Side-chain replacements in a minibinder for a Saccharophagus degradans regulatory protein

The starting design was a helical minibinder of 88 residues, lying against a regulatory protein from Saccharophagus degradans, or possibly one domain of it. All structures and outcomes here were computed, and no affinity was measured.

Target sequence: MSNKYELVGLPSIKAAALHLTIPRSDVSEEMGPAVNAVLGAITNAGLSPVGPMFAYHLSVFDTHFDFEVGFPIADDLAPVGKVRTIDLPAVSAFKTTHIGPYTGLYEAWTAFGAEYKARYPQQTRKQLFREIYRVGPETTLNETKWETDLFIPISHS

Starting design: SIKDVIKEVIKKTKNEKAKNVLEEILEEYSEEEIKSKKIKNILAYIFLLIISDLGPEKGKKIIKKLYKENKKGDVLKDVIEILKSLLQ

Structure prediction before any mutation:
Amino acid sequence: MSNKYELVGLPSIKAAALHLTIPRSDVSEEMGPAVNAVLGAITNAGLSPVGPMFAYHLSVFDTHFDFEVGFPIADDLAPVGKVRTIDLPAVSAFKTTHIGPYTGLYEAWTAFGAEYKARYPQQTRKQLFREIYRVGPETTLNETKWETDLFIPISHS
Amino acid sequence: SIKDVIKEVIKKTKNEKAKNVLEEILEEYSEEEIKSKKIKNILAYIFLLIISDLGPEKGKKIIKKLYKENKKGDVLKDVIEILKSLLQ
């Protein structure tokens, strides 16, 4: 009960990623090919993912998503198409975990956002959110077992 | 058939998580359902994870061949090329 929402420190992460700016309605069609392109580029560089898939949301828009999708890696890779090395910064972040299908993520973000506003009323950040897909289709097709960590960065000033 | 290739990959892979998902695909979906875009993308994802797990030299060699011969196209074509590489 006490860990539904918590403040955590996130380390800096080197990652291979692809930037997408797409309509919300397109995400189900575009995500798969994008993830596969990133994973192909990692393997082409002679590397492997060293952590779970993530989405790093650069901005929040009513009609579309604007985000990086990718995997942590140990070393820089030569760019392949639109896939390149990025760095996710070390940050303090407000965290929750969604258990279940990705169709529940909208509702999870809504509740999490309300809690964020209640606990941190002076924070106004609406960007640089993270989703980390800790358990997903690489582990099981049973969507009720999927685990997605959600993060909102906390500014120190 | 796609299912026959999945069974051969299951026999050869040492990646236990990927093997489990491939077994779930065989159990949950017909041959025709696997041809859907959603399931083909998941299948391609699992195969790419398997290729990555073969190690930096072998995985890199397989992917470079795919990039050289494939000009971005049908997800099914990419899956077939990956499967051909794993079965050799």

The binder's fourth helix ran along a target helix bearing Asn36 and Leu39 and reached Ser48 on a strand. Its second helix met the target loop containing Thr139, Thr140 and Leu141. Each variant was built from, and compared with, the working design, meaning the best one so far.

Glutamine in place of Pro56, in the binder's fifth helix, left the predicted hold on the target about as it was. Contact with target Gly46 gave way to contact with Asn44, apparently an even trade.

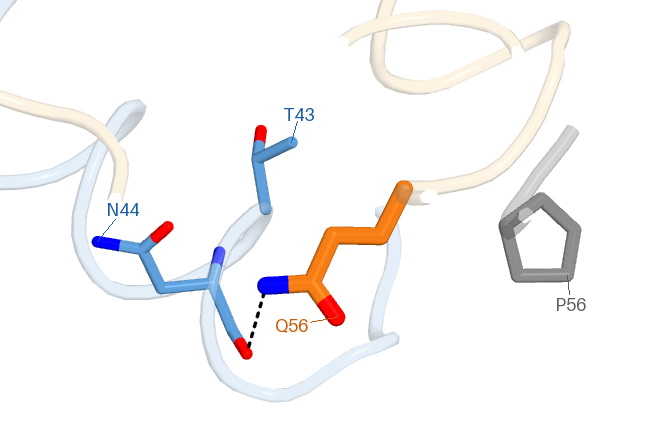
Glutamine in place of Pro56 near target Thr43 and Asn44, with the old binder laid onto the new pose (old side chain gray, new orange, target residues blue). Only one of the repeated predictions is pictured each time, with dashes for its possible hydrogen bonds; the text goes by what most predictions agree on, which may be fewer bonds.

With asparagine in place of Ala18 (second helix) and threonine in place of Asn41 (fourth), the predicted binding outlook was strongly negative. Ala18 had only grazed target Glu138, while Asn41 had touched Pro33 and made a backbone hydrogen bond to Asn36. The variant could not be placed reliably, so the cause stayed unclear.

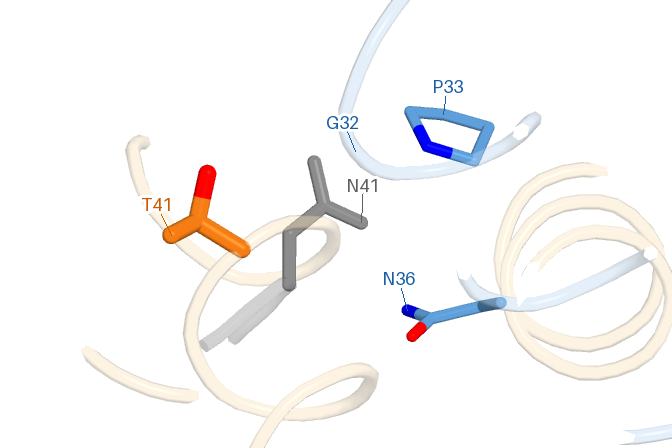
Threonine in place of Asn41 near target Gly32, Pro33 and Asn36, with the variant laid onto the earlier pose.

When tyrosine went in place of Ser52, in the fourth helix, contact with the target was expected to weaken sharply. Tyrosine still hydrogen-bonded to target Ser48 and reached Pro49, but the backbone bond to Ser48 disappeared, as did binder Pro56's contact with Gly46. The ring was probably too bulky for such a close approach.

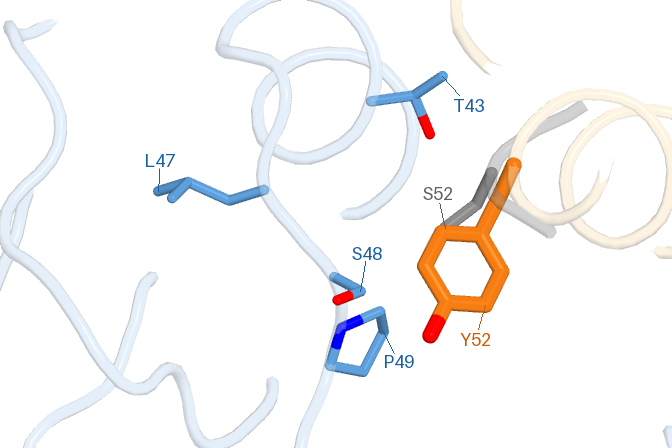
Tyrosine in place of Ser52, with target Thr43, Leu47, Ser48 and Pro49.

Isoleucine in place of Tyr45 (fourth helix), with histidine in place of Tyr67 (fifth), loosened the predicted hold. Tyr45 had spanned target Val35, Leu39, Phe71, Pro137 and Glu138, whereas isoleucine reached only Val35 and Leu39. Binder Asn41 also lost its bond to Asn36. Position 67 made no lasting contact either way, but could have contributed through the fold.

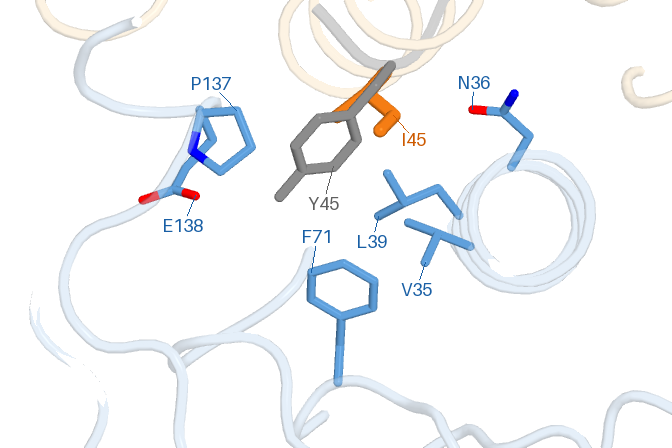
Isoleucine in place of Tyr45, with target Val35, Leu39, Phe71, Pro137 and Glu138.

For phenylalanine in place of Leu49, in the fourth helix, the predicted outlook was neutral. The ring kept leucine's contacts with target Leu39 and Glu138 and added Phe71, suggesting room for a larger hydrophobic group but little reward.

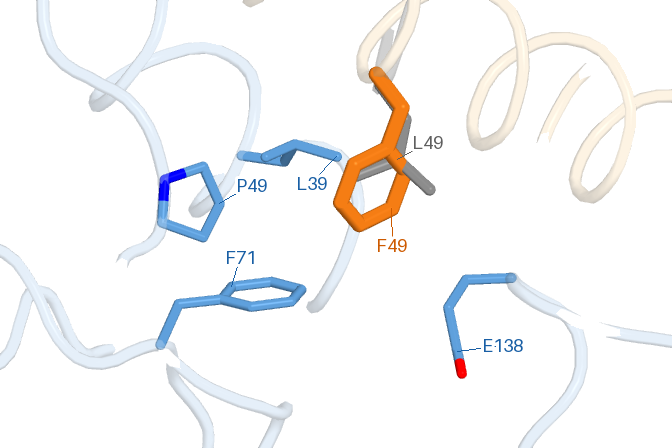
Phenylalanine in place of Leu49, with target Leu39, Pro49, Phe71 and Glu138.

With isoleucine in place of Ala44 and glutamine in place of Tyr45, contact was expected to strengthen. This became the working design. Isoleucine rested against target Asn36, which alanine had scarcely reached. Glutamine gave up most of tyrosine's contacts, kept Leu39 and gained a backbone hydrogen bond to Asn36. A closer fit around Asn36 may have outweighed the lost ring, though neither replacement was tested alone.

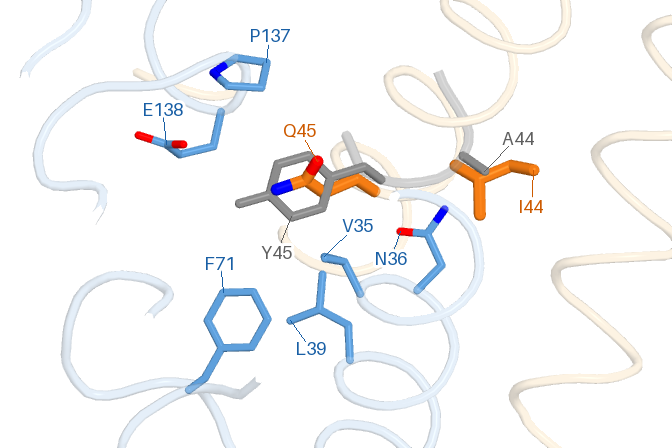
Isoleucine in place of Ala44 and glutamine in place of Tyr45, with target Val35, Asn36, Leu39 and Phe71.

Tyrosine in place of Lys17 (second helix), with arginine in place of Lys37 (fourth), left the modelled hold essentially unchanged. Tyrosine settled against target Thr139, which lysine had only brushed. Arginine stayed beside Glu29 without lysine's salt bridge, so gain and loss may have cancelled.

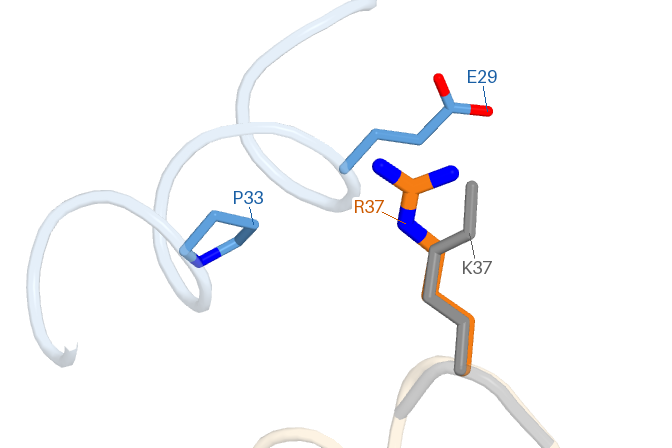
Arginine in place of Lys37, with target Glu29 and Pro33.

For arginine in place of Glu24 (second helix) and aspartate in place of Leu48 (fourth), the computed outlook was strongly negative. No dependable pose emerged. Glu24 had hydrogen-bonded to target Thr140 and the Leu141 backbone, and Leu48 had covered Asn36, Leu39 and Gly40. Either reversing the charge at 24 or burying one at 48 could have been responsible.

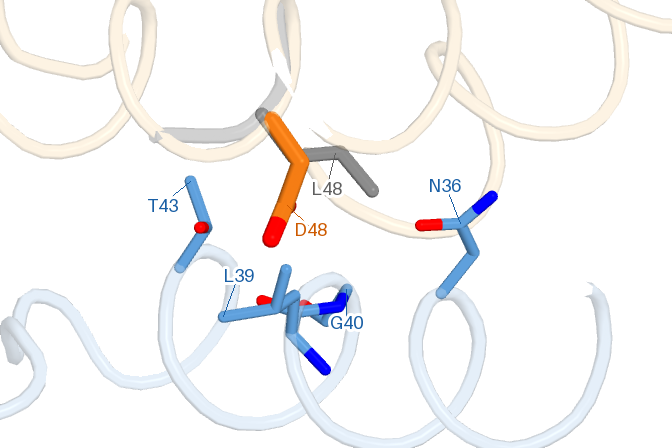
Aspartate in place of Leu48 near target Asn36, Leu39, Gly40 and Thr43, with the variant laid onto the earlier pose.

When leucine went in place of Glu24 and tyrosine in place of nearby Glu28, contact was predicted to weaken greatly. The binder's position was again uncertain. Glu28 had merely skimmed target Leu141, so leucine's inability to make Glu24's hydrogen bonds seemed the likelier cause.

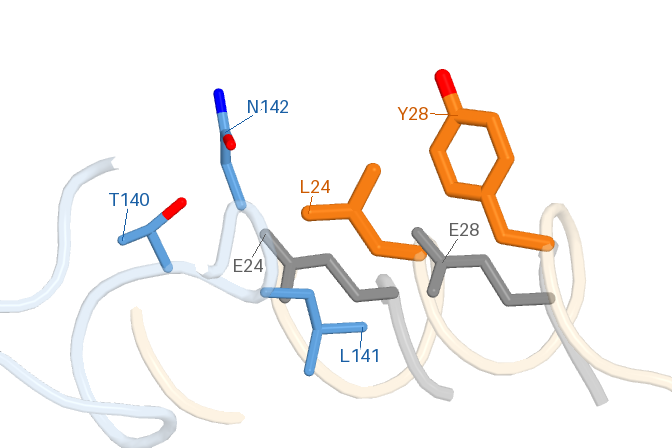
Leucine in place of Glu24 and tyrosine in place of Glu28, with target Thr140, Leu141 and Asn142.

Phenylalanine in place of Val5, in the first helix, tightened the predicted hold and was carried forward. Neither side chain had steady contact with the target, so the contacts did not explain the gain. Better packing within the binder was one possibility.

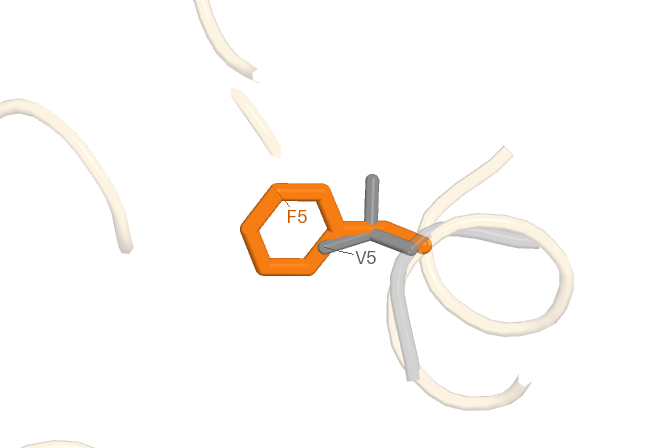
Phenylalanine in place of Val5, with no target residue close enough to draw.

For tyrosine in place of Glu24, the predicted outlook was strongly negative. The ring lay against target Leu141, but the hydrogen bonds to Thr140 and the Leu141 backbone vanished, along with binder Asn20's bond to the Thr139 backbone. This lone replacement suggested that the loop needed the carboxylate as a hydrogen-bond acceptor.

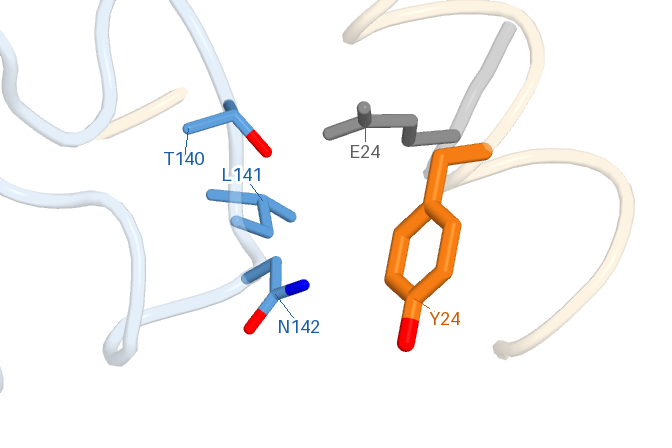
Tyrosine in place of Glu24, with target Thr140, Leu141 and Asn142.

With glutamine in place of Ser52 and phenylalanine in place of Pro56, contact was expected to weaken. Glutamine hydrogen-bonded to target Thr43 but abandoned Ser48, while phenylalanine kept Thr43 and lost Gly46. This again hinted that position 52 suited a small residue, though the ring may have shared the blame.

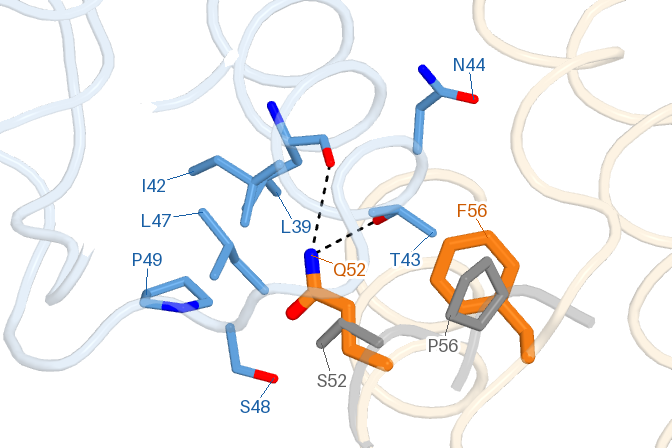
Glutamine in place of Ser52 and phenylalanine in place of Pro56, with target Thr43, Asn44, Leu47 and Ser48.

Threonine in place of Ile44, with asparagine in place of the terminal Gln88, loosened the modelled hold. Threonine still touched target Asn36, but the shorter asparagine lost Gln88's packing and backbone hydrogen bond with target Asn44. Binder Leu86 and Leu87 lost contacts too, suggesting that the tail had let go.

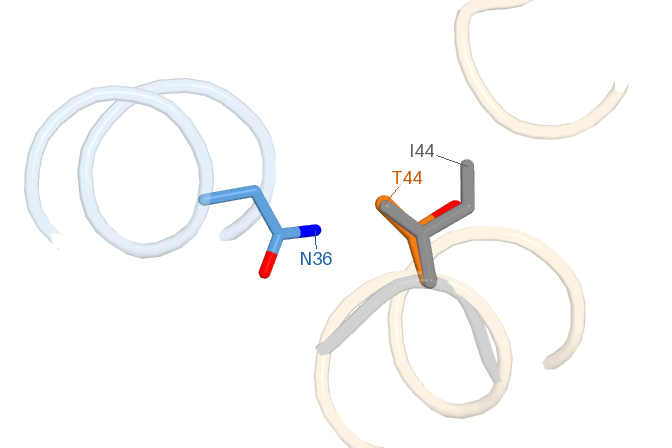
Threonine in place of Ile44, with target Asn36.

For phenylalanine in place of Ile25 (second helix) and proline in place of Lys37, the computed outlook was negative. Phenylalanine made fuller contact with target Leu141, but proline lost lysine's salt bridge and hydrogen bond to Glu29 and its contact with Pro33. Binder Lys38's salt bridge to Glu143 also went, perhaps because proline disturbed the helix.

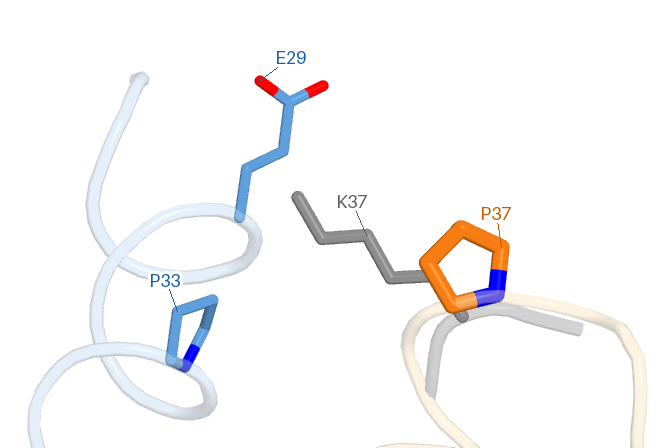
Proline in place of Lys37, with target Glu29 and Pro33.

When histidine went in place of Gln45 and glutamine in place of Leu87, in the tail, contact was predicted to weaken. Histidine hydrogen-bonded to target Asn36 but left Leu39, and the polar Gln87 gave up leucine's contact with Thr43. Binder Ile51 and Ser52 also left Thr43, so reduced packing along the target helix was a plausible cause.

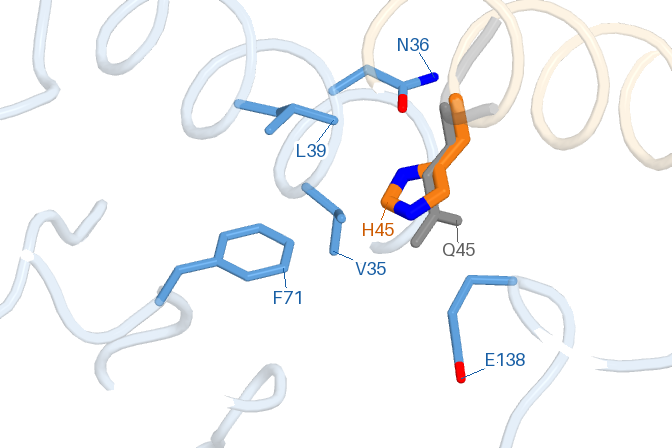
Histidine in place of Gln45, with target Val35, Asn36, Leu39, Phe71 and Glu138.

Leucine in place of Pro56, with methionine in place of Lys64 in the same helix, tightened the predicted hold. Both were kept. Leucine lay against target Thr43 and Asn44, where proline had met Thr43 and Gly46, and may have fitted that surface better. Position 64 had no persistent contact before or after, but an indirect contribution could not be excluded.

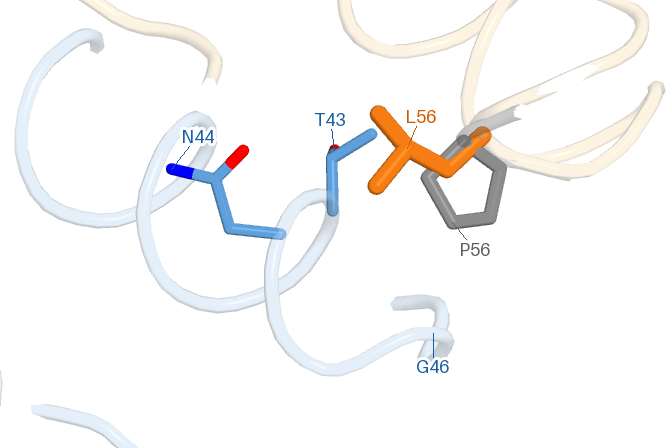
Leucine in place of Pro56, with target Thr43, Asn44 and Gly46.

For alanine in place of Glu28 and asparagine in place of Asp53 (fourth helix), the predicted outlook was neutral. Alanine lost a faint contact with target Leu141, and asparagine, like aspartate, only grazed Ser48. Binder Ser52 traded its side-chain hydrogen bonds to Leu47 and Ser48 for packing, so its size may have mattered more than those bonds.

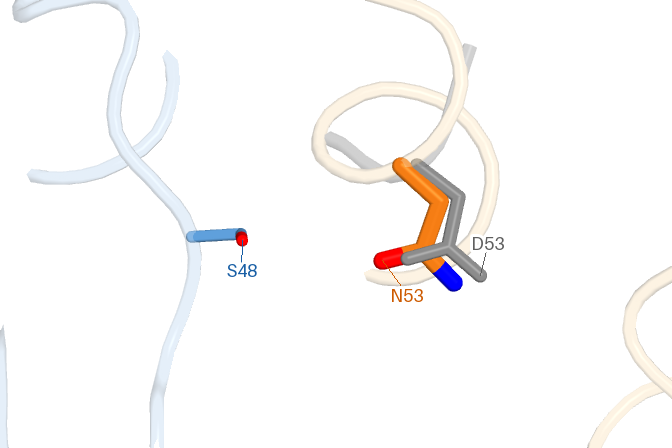
Asparagine in place of Asp53, with target Ser48.

With leucine in place of Glu24 and glutamine in place of Glu28, contact was expected to weaken severely. Position 28 stayed marginal. Leucine touched target Leu141 but made no hydrogen bonds to the loop, and binder Asn20 again lost its bond to Thr139. Hydrophobic contact apparently could not stand in for that polar network.

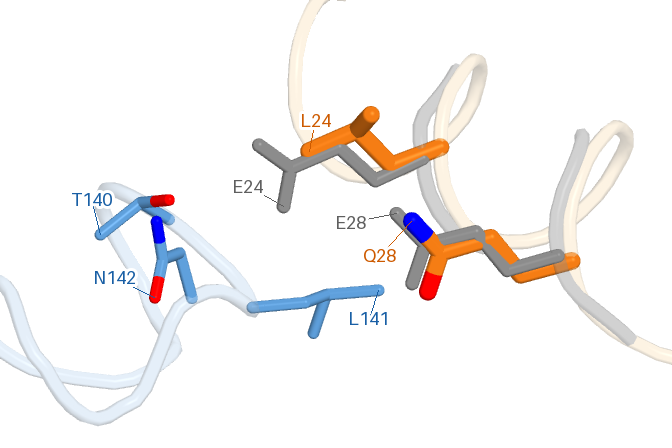
Leucine in place of Glu24 and glutamine in place of Glu28, with target Thr140, Leu141 and Asn142.

The best design overall carried Phe5, Ile44, Gln45, Leu56 and Met64. It was predicted to bind far better than the start, with a confidently modelled interface.

Final design: SIKDFIKEVIKKTKNEKAKNVLEEILEEYSEEEIKSKKIKNILIQIFLLIISDLGLEKGKKIIMKLYKENKKGDVLKDVIEILKSLLQ

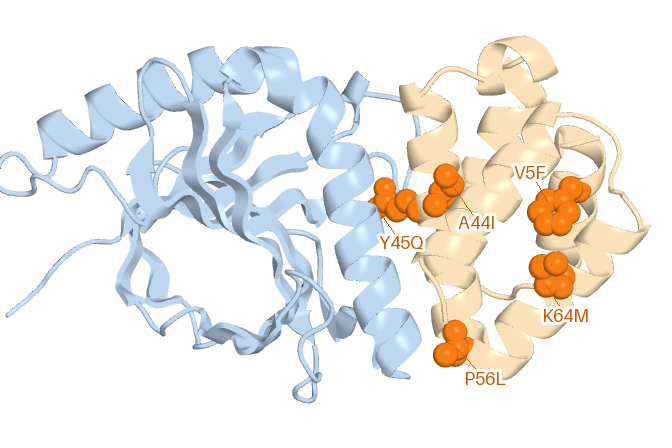
The final complex, with the target pale blue, the binder pale orange and side chains that differ from the start as orange spheres.

Against this target, the predictions most clearly favored binder Glu24 hydrogen-bonding to the loop at Thr140 and Leu141, accompanied by Asn20, and a small residue, serine, at position 52 beside target Ser48. Along the target helix from Asn36 to Asn44, they favored hydrophobic binder residues such as Ile44, Leu48, Leu49 and Leu56, together with polar Asn41 and Gln45 and a tail retaining Leu87 and Gln88, although that evidence came largely from paired replacements. Binder Lys37 and Lys38 supplied positive partners for target Glu29 and Glu143. The predictions argued against replacing Glu24 or putting bulk at 52 and, less certainly, against a charge at 48 or proline at 37.